# Nanobody substitutions at the surface of a Crinkler effector domain

The target is a Crinkler effector protein N-terminal domain-containing protein from Glomeromycetes: MSTDGTPITLWCLEYGSNSFSVTIGNNNSIFDLKKAIFEEISVPDNVKAKNLRLWNVNVEESQLESNTPDDLMTVENEIKIASQKVGNTFYGVQDNNIRVVVKVPVATGESIIFSQRDIA

The starting binder is a 120-residue nanobody (VHH): QVQLQESGGGLVQAGGSLRLSCAASGSISSIYRAGWYRQAPGKEREQVAGIDSDGNTAYADSVKGRFTISRDNDTVYLQMNSLKPEDTAVYYCAAEVVLLDRGGRLKDYWGQGTQVTVSS

Here is the predicted structure of the unmutated complex.
């Protein structure tokens, strides 16, 4: 992945899993960010980078009560436009705060796949 | 507290039709995204249909052309036509729900399931 513009380090949390970081340029697109994230996580065989869902958050990892931060994920802070520039999405990235929550769909072929949960 | 409850399942002859409903109750503002899943004994749960916030739909190949997902503000539907014995399963709805008066917070919920049995 080529960095376009000024590099920034974004800390990400994979929903229900571990945090990690990616380095991305401020002129790169959100789609480029999804591709970078895709390389860091394990996904089902038929899931593509475009299927990842991202939420724009800003939280110290030490402040998280769990790796499933449902209370941080809203309609308003989901990043929906893949062509949007990273630099127009994330401002003031100079700390190690979690800036992205990533959800991986269970299956693909559809644009709207929910993450699996245990059924009691 | 939010709950999803499926209804409309039952026993039907092959070639018949059923309409499943999934009603959301509790402190909800709206259903944001929804899907229908099914699980037959000894098999993995699979998504058969989904509907996104803009009303776009997607279907598993095994049900495309026979099943139609739809929704209103608090209820999700699955119209099942031309039913086959291999459609026999417990059907679950799942939804991302916008919580009432919670700043647009999204939360995933699953229903309890409804049995569909298709006899030959």
């Amino acid at each position: 992945m080529s960095t376009d513009g000024t590099p920034i380090t974004l800390w990400c949390l994979e929903y229900g899993s571990n945090s990690f970081s990616v380095t991305i340029g401020n002129n790169n697109s959100i789609f480029d960010l999804k591709k970078a994230i895709f390389e860091e996580i394990s996904v089902p065989d038929n899931v593509k980078a475009k299927n990842l869902r991202l939420w724009n958050v800003n939280v110290e990892e030490s402040q998280l009560e769990s790796n499933t931060p449902d209370d941080l994920m809203t309609v308003e802070n989901e990043i929906k436009i893949a062509s949007q520039k990273v630099g127009n999405t994330f401002y003031g990235v100079q700390d190690n705060n979690i800036r992205v929550v990533v959800k991986v769909p269970v299956a693909t072929g559809e644009s709207i796949i929910f993450s699996q949960r245990d059924i009691a | 507290q939010v709950q999803l409850q499926e209804s409309g399942g039952g026993l039907v002859q092959a070639g018949g039709s059923l309409r499943l409903s999934c009603a959301a109750s509790g402190s909800i503002s709206s259903i944001y995204r929804a899907g229908w899943y099914r699980q037959a004994p000894g098999k993995e749960r699979e998504q058969v249909a989904g509907i996104d916030s803009d009303g776009n739909t997607a279907y598993a190949d095994s049900v495309k052309g026979r099943f139609t997902i739809s929704r209103d503000n608090d209820t999700v539907y699955l119209q099942m036509n031309s039913l086959k014995p291999e459609d026999t399963a417990v059907y679950y709805c799942a939804a991302e729900v916008v919580l009432l008066d919670r700043g647009g917070r999204l939360k995933d919920y699953w229903g309890q399931g409804t049995q569909v049995t298709v006899s030959s």

The target site combines helical Asp70 and Asp71, strand residues Arg53, Trp55 and Lys103, and loops spanning Met73 to Lys80 and Thr108 to Ile119. All structures and outcomes here come from computation, and no affinity has been measured. Numbering is sequential along each chain, without an antibody scheme. Each step modifies the baseline, the best design up to that point. Residues belong to the binder unless marked as the target's.

## CDR1 and CDR3 at the target's basic residues

Step 1 puts asparagine in place of Tyr32, which lies against target Val75, and leucine in place of both Glu96 and Asp108. Glu96 forms a salt bridge with target Arg53 and touches target Phe114, while Asp108 pairs with target Lys103 and Arg117. The variant is a poorer predicted binder and cannot be placed reliably. Lost charge pairing is a plausible cause, although the substitutions are not separated.

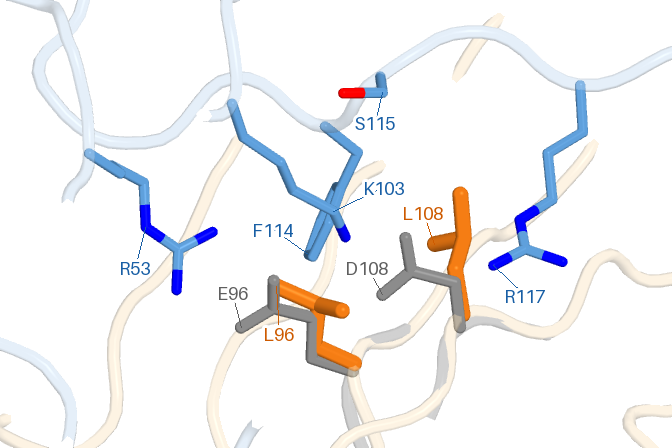
Leucines in place of Glu96 and Asp108, overlaid on the earlier pose near target Arg53, Lys103 and Arg117, with old side chains gray, new ones orange and target residues blue. The close-ups each come from a single predicted structure, whose polar contacts are dashed; the discussion ignores those that don't recur across predictions.

Step 2 tests asparagine alone in place of Asp108, the partner of those same basic residues. This is expected to hurt, and the model settles on no dependable pose. Asparagine keeps the size of aspartate, so the negative charge probably matters.

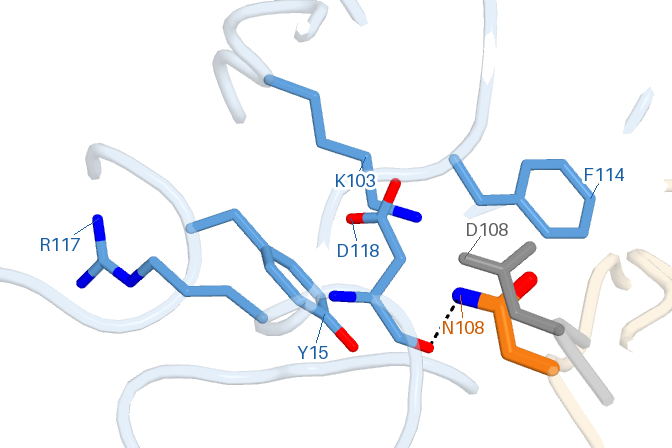
Asparagine in place of Asp108, near target Lys103 and Arg117.

Step 3 puts serine in place of CDR1 Arg33, which presses against target Arg53. The result is a predicted gain and becomes the baseline. The pose shifts and Ser33 only grazes target Phe114, suggesting that the benefit lies in relieving repulsion between the arginines.

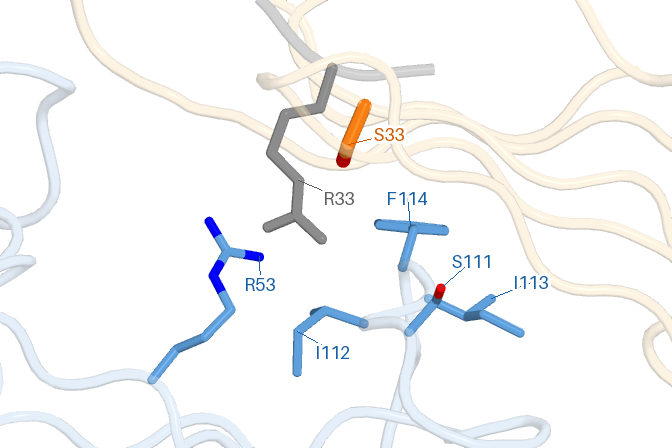
Serine in place of Arg33, near target Arg53 and Phe114.

## CDR loops along the target's Met73–Lys80 segment

Step 4 introduces histidine in place of CDR3 Leu106, which rests on target Thr74 and Val75 and makes a backbone hydrogen bond with target Met73. The substitution is predicted to be severely damaging. No trustworthy pose emerges, perhaps because a polar ring is ill suited to this largely nonpolar contact.

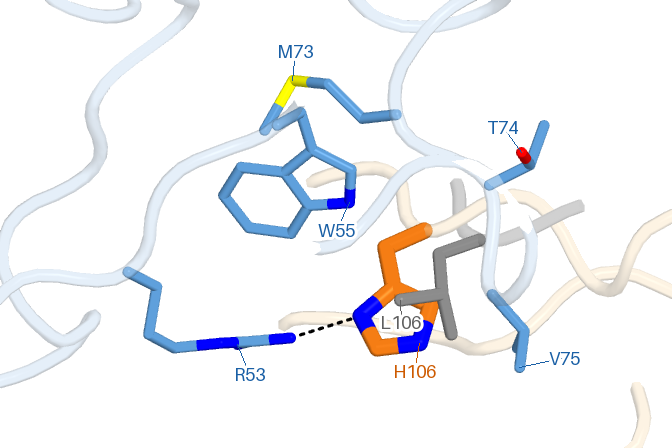
Histidine in place of Leu106, near target Met73, Thr74 and Val75.

Step 5 combines tryptophan in place of Tyr32 with serine in place of Asp108. In this baseline, Tyr32 touches target Val75 and hydrogen-bonds to target Lys80, while Asp108 contacts target Lys103 and Phe114. The pair is predicted to diminish binding. Trp32 keeps the packing without the hydrogen bond, and Ser108 gives up the Lys103 salt bridge; either loss could contribute.

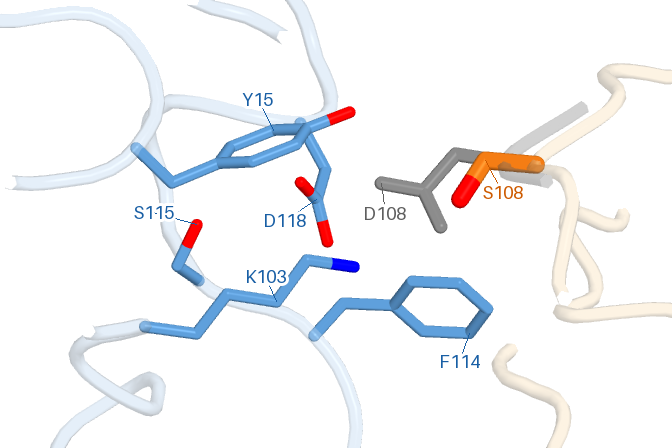
Serine in place of Asp108, near target Lys103 and Phe114.

Step 6 puts glutamate in place of CDR2 Ser53, which brushes target Lys80, and serine in place of CDR3 Gly104, whose backbone bonds to that of target Val75. This better predicted binder becomes the baseline. Ser104 preserves the backbone bond, and Glu53 forms a salt bridge with target Lys80. That bridge may outweigh repulsion from nearby target Glu78, though neither substitution is tested alone.

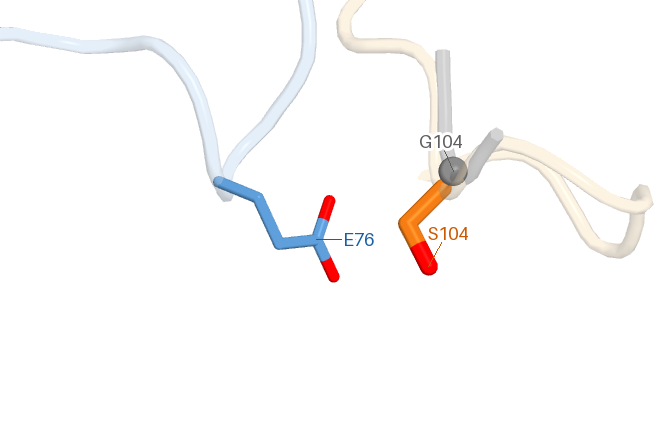
Serine in place of Gly104, near target Glu76.

## CDR1 and CDR2 at the interface margin

Step 7 tries alanine in place of Ser33, which has no persistent target contact. Predicted binding is essentially unchanged, and the baseline stays. The pose moves and Ala33 skims target Phe114, so the serine hydroxyl appears dispensable.

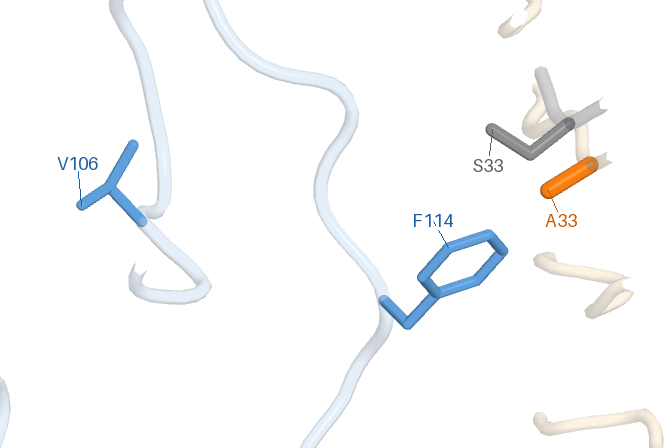
Alanine in place of Ser33, near target Val106 and Phe114.

Step 8 puts phenylalanine in place of CDR1 Ser29 and aspartate in place of CDR2 Asn56, neither of which steadily touches the target. The outcome is a predicted loss. The new residues also make no lasting contact, and Glu53 no longer sits close to target Glu78, so the contacts offer no explanation.

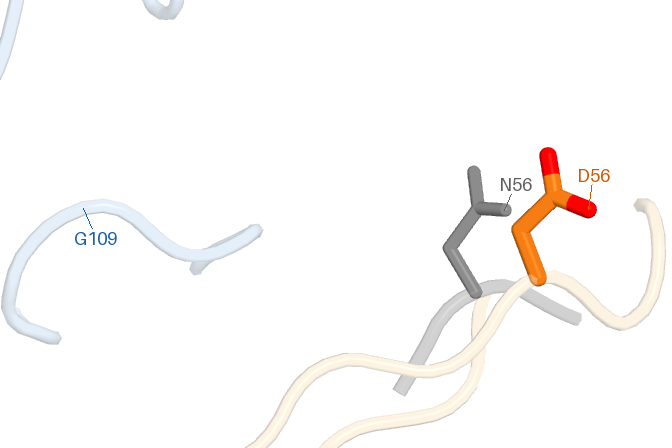
Aspartate in place of Asn56, near target Gly109.

Step 9 introduces phenylalanine in place of CDR1 Ala34, also without a stable target contact. This is expected to hurt greatly. Phe34 scarcely reaches target Phe114, and the shifted pose separates Tyr32 from target Val75 and Glu53 from target Lys80. The bulky ring may disturb the nanobody's own packing.

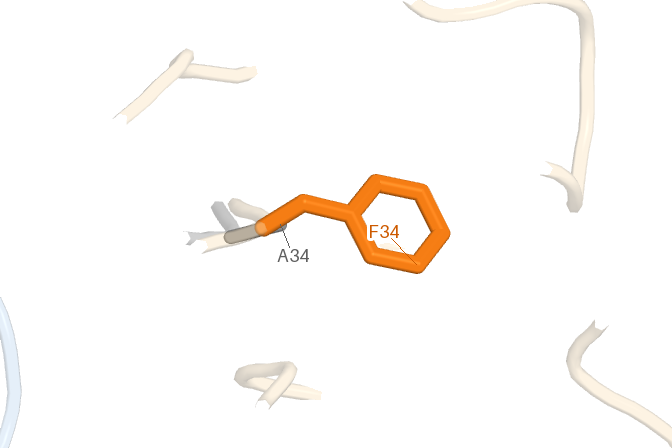
Phenylalanine in place of Ala34, with no target residue close enough to draw.

## CDR3 and the neighboring loops

Step 10 puts lysine in place of Leu106, which contacts target Met73, Thr74 and Val75. The variant is a far poorer predicted binder, with no credible pose. As with histidine, polarity probably suits the site badly, and target Arg53 could also repel the added charge.

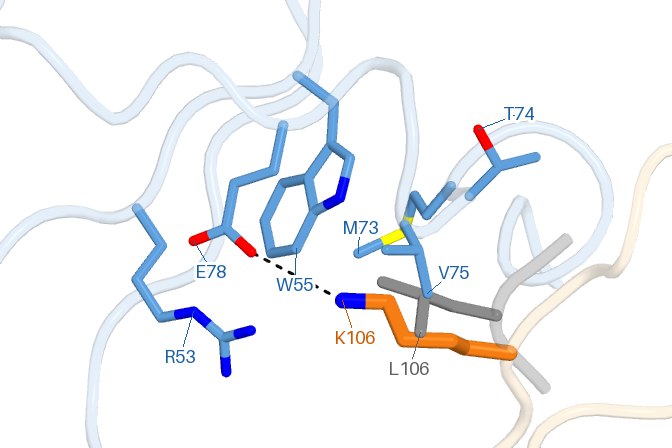
Lysine in place of Leu106, near target Arg53, Trp55 and Val75.

Step 11 pairs methionine in place of CDR2 Ile51, which has no steady contact, with threonine in place of Lys107, which leans on target Asp70. Together they are predicted to diminish binding. Met51 stays off the target and Thr107 retains the Asp70 contact. Ser33 gains packing on target Phe114 and Ser104 a hydrogen bond to target Glu76, but Val98 leaves target Val75. These mixed changes point to no clear cause.

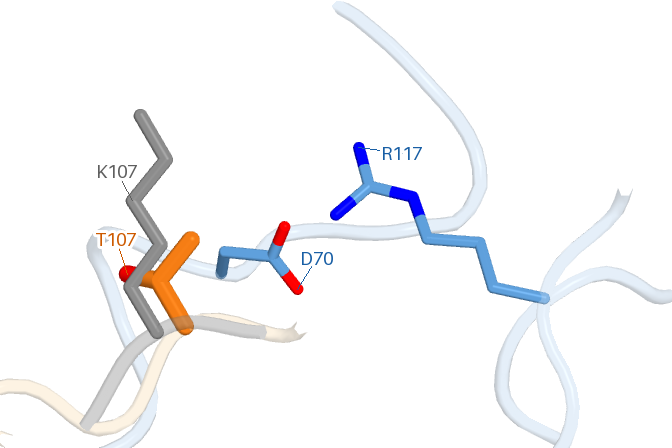
Threonine in place of Lys107, near target Asp70 and Arg117.

Step 12 puts alanine in place of Ser33 and proline in place of Leu100, both lacking steady contacts, and glycine in place of Ser104, whose backbone bonds to target Val75. The combination is predicted to boost binding and becomes the baseline. Ala33 lightly touches target Ile113 and Phe114, Pro100 stays clear of the target, and Gly104 keeps the bond. Lys107 leaves target Asp70, while Gly103 gains backbone hydrogen bonds with target Val75 and Glu76. Since Ala33 alone was neutral, proline and glycine may together favor a better-fitting CDR3 shape.

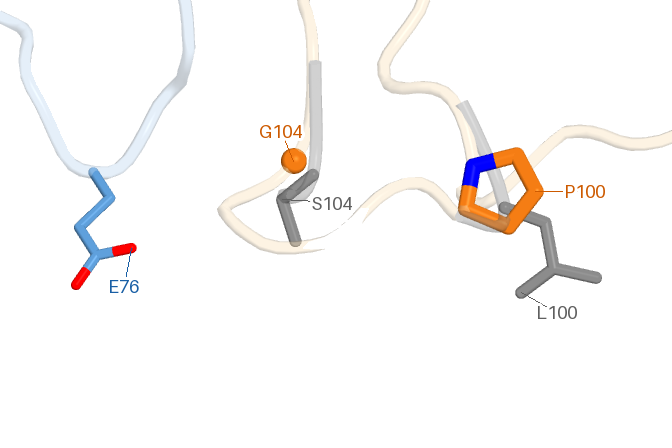
Glycine in place of Ser104 and proline in place of Leu100, with target Glu76.

Step 13 introduces valine in place of CDR2 Ala58, which grazes target Ser111, and phenylalanine in place of Leu106, now resting on target Trp55, Thr74 and Val75. A predicted loss follows. Val58 makes only glancing contacts; Phe106 keeps the leucine's contacts and reaches target Arg53. The pose shifts, moving Tyr32 from target Val75 to target Arg53 and parting Glu53 from target Lys80. The added bulk may displace the binder.

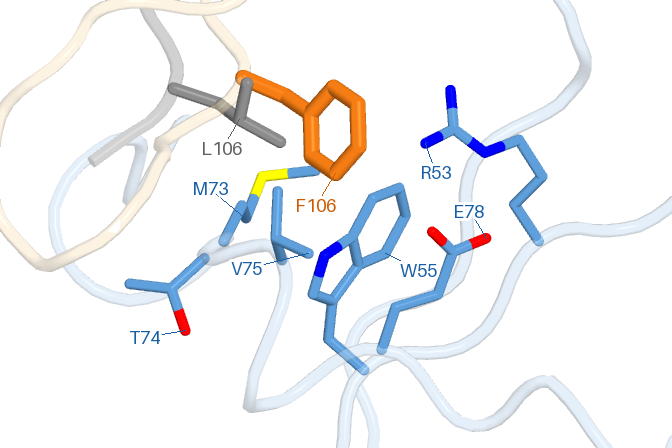
Phenylalanine in place of Leu106, near target Arg53, Trp55, Thr74 and Val75.

Step 14 puts tyrosine in place of Ala33, lightly touching target Ile113 and Phe114, and serine in place of Glu53, the partner of target Lys80. The variant is a poorer predicted binder. Tyr33 meets target Arg53, Ser53 loses the salt bridge, and a shift pulls Tyr32 off target Val75. Crowding and lost charge pairing are both plausible causes.

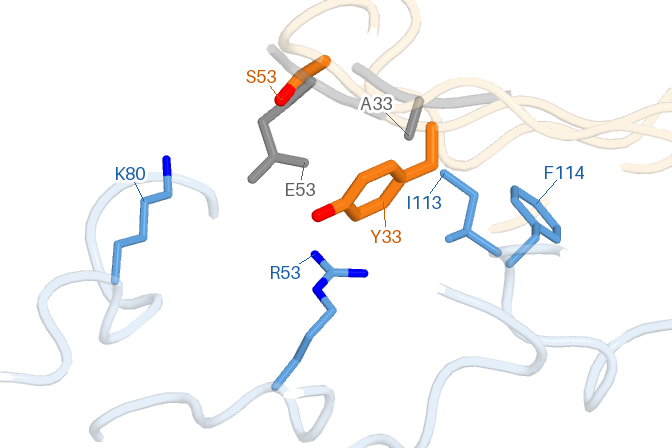
Tyrosine in place of Ala33 and serine in place of Glu53, near target Arg53, Lys80 and Phe114.

## CDR3 between the target's Val75 and Phe114 loops

Step 15 puts tryptophan in place of CDR1 Gly35, histidine in place of Gly104 and asparagine in place of Asp108. The old residues respectively skim target Phe114, bond to the target Val75 backbone and pair with target Lys103. The set is predicted to be highly damaging. Trp35 still only skims Phe114, and His104 adds packing and a hydrogen bond to target Glu76. However, the pose shifts, Gly103 loses its backbone bonds, and Asn108 reduces the salt bridge to a hydrogen bond. These losses may outweigh the new contacts.

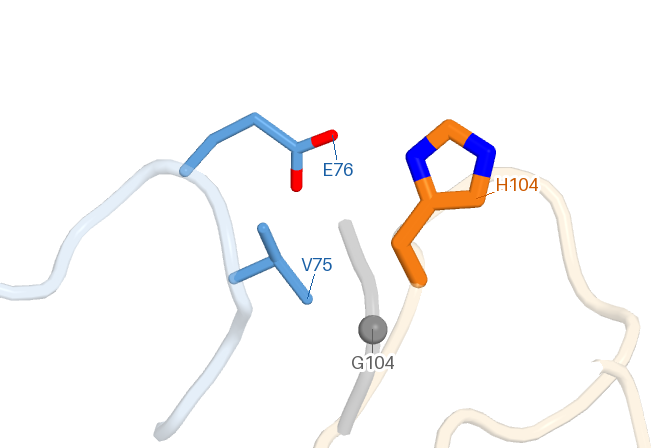
Histidine in place of Gly104, near target Val75 and Glu76.

Step 16 combines serine in place of Asn56, which brushes target Ser111, leucine in place of Asp101, which lacks steady contact, and arginine in place of Gly103, backbone-bonded to target Val75 and Glu76. The predicted loss is large. Ser56 and Leu101 leave their contacts unchanged, while Arg103 trades the bonds for packing on target Thr74. The loop may need a backbone conformation that glycine adopts most easily.

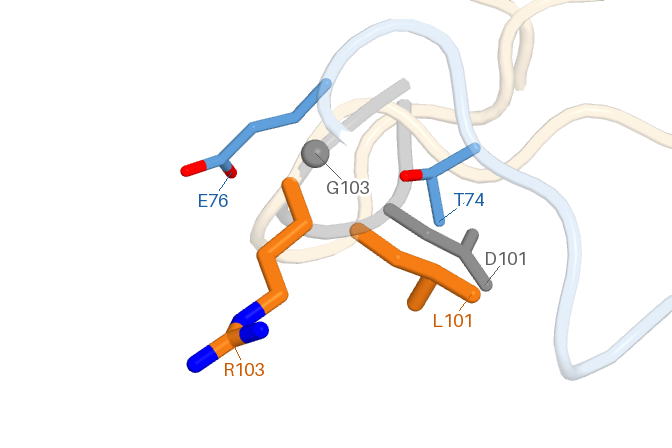
Arginine in place of Gly103 and leucine in place of Asp101, with target Thr74 and Glu76.

Step 17 tests threonine in place of Ala94, which sits against target Phe114 at the base of CDR3. It is predicted to be tolerated without a gain, so the baseline stays. Thr94 keeps that contact, suggesting room for a little more bulk. Framework Gln47 moves from target Ile112 to Ile113, and Arg105 forms a salt bridge with target Asp71.

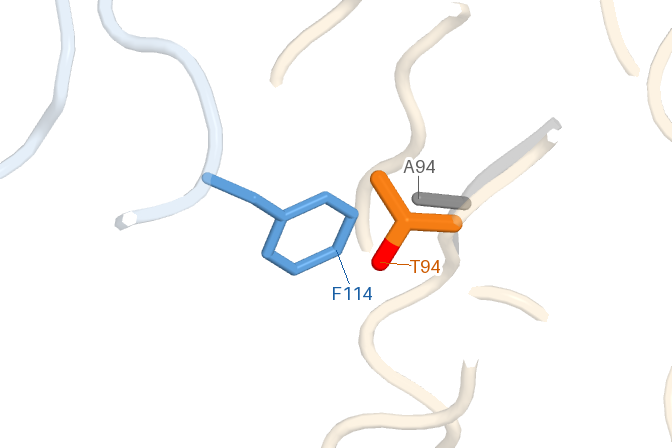
Threonine in place of Ala94, beside target Phe114.

Step 18 puts glycine in place of Ala58, valine in place of Ala94 and asparagine in place of Gly103. These positions respectively graze target Ser111, touch target Phe114 and bond to target Val75 and Glu76. The combination is expected to hurt. Gly58 and Val94 preserve their contacts, but Asn103 merely brushes target Thr74, again suggesting that the backbone bonds matter.

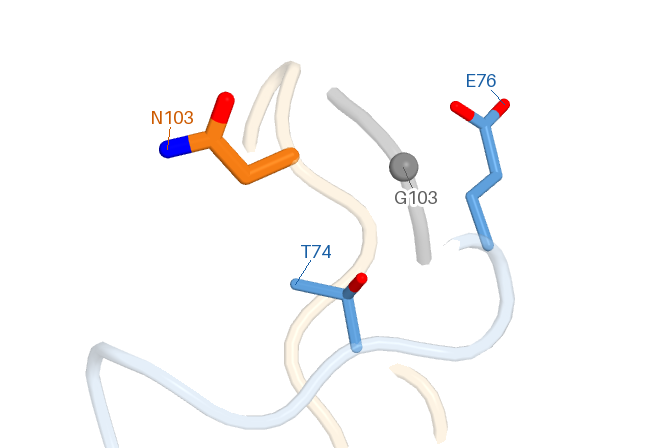
Asparagine in place of Gly103, near target Thr74 and Glu76.

Step 19 introduces tyrosine in place of Ala33, near target Ile113 and Phe114; arginine in place of CDR2 Tyr59, without steady contact; and glutamate in place of Asp108, paired with target Lys103. Predicted binding falls sharply. Tyr33 meets target Arg53, Arg59 stays off the target, and Gln47 leaves target Ile112. Glu108 touches target Phe114 and pairs with target Arg117 instead of Lys103. Length may matter alongside charge at position 108, though Tyr33 or Arg59 could also be responsible.

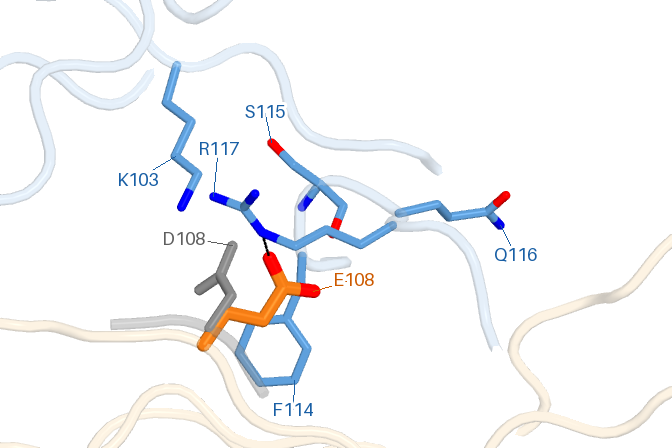
Glutamate in place of Asp108, near target Lys103, Phe114 and Arg117.

## The resulting interface

The best design, from step 12, carries Ala33, Glu53 and Pro100, with the original Gly104 restored. It is a far better predicted binder than the start, although confidence in its interface is moderate.

Its sequence is: QVQLQESGGGLVQAGGSLRLSCAASGSISSIYAAGWYRQAPGKEREQVAGIDEDGNTAYADSVKGRFTISRDNDTVYLQMNSLKPEDTAVYYCAAEVVLPDRGGRLKDYWGQGTQVTVSS

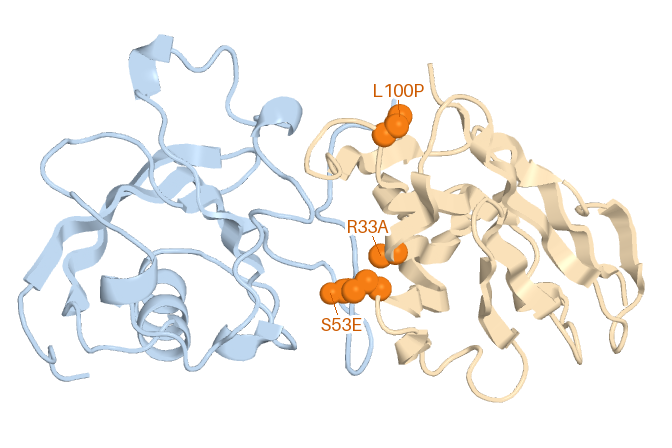
The final complex, with the target pale blue, the binder pale orange and side chains that differ from the start as orange spheres.

The predictions favor acidic partners for the target's basic residues: Asp108 for target Lys103, Glu96 for target Arg53 and Glu53 for target Lys80. Only Asp108 is tested in isolation. Along the target's Met73–Glu76 loop, they favor backbone pairing through Gly103, a small residue at 104 and Leu106, whose nonpolar side chain lies on target Trp55, Thr74 and Val75. Tyr32 and Val98 also cover target Val75. Ala94 or threonine suits target Phe114, while framework Gln47 meets target Ile112 and framework Arg45 and Trp110 meet target Ile119.

Position 33 is predicted to do best with a small, uncharged residue. The predictions disfavor arginine there, a bulky ring at 34, histidine or lysine at 106, loss of the charge at 108, and combinations that replace Gly103.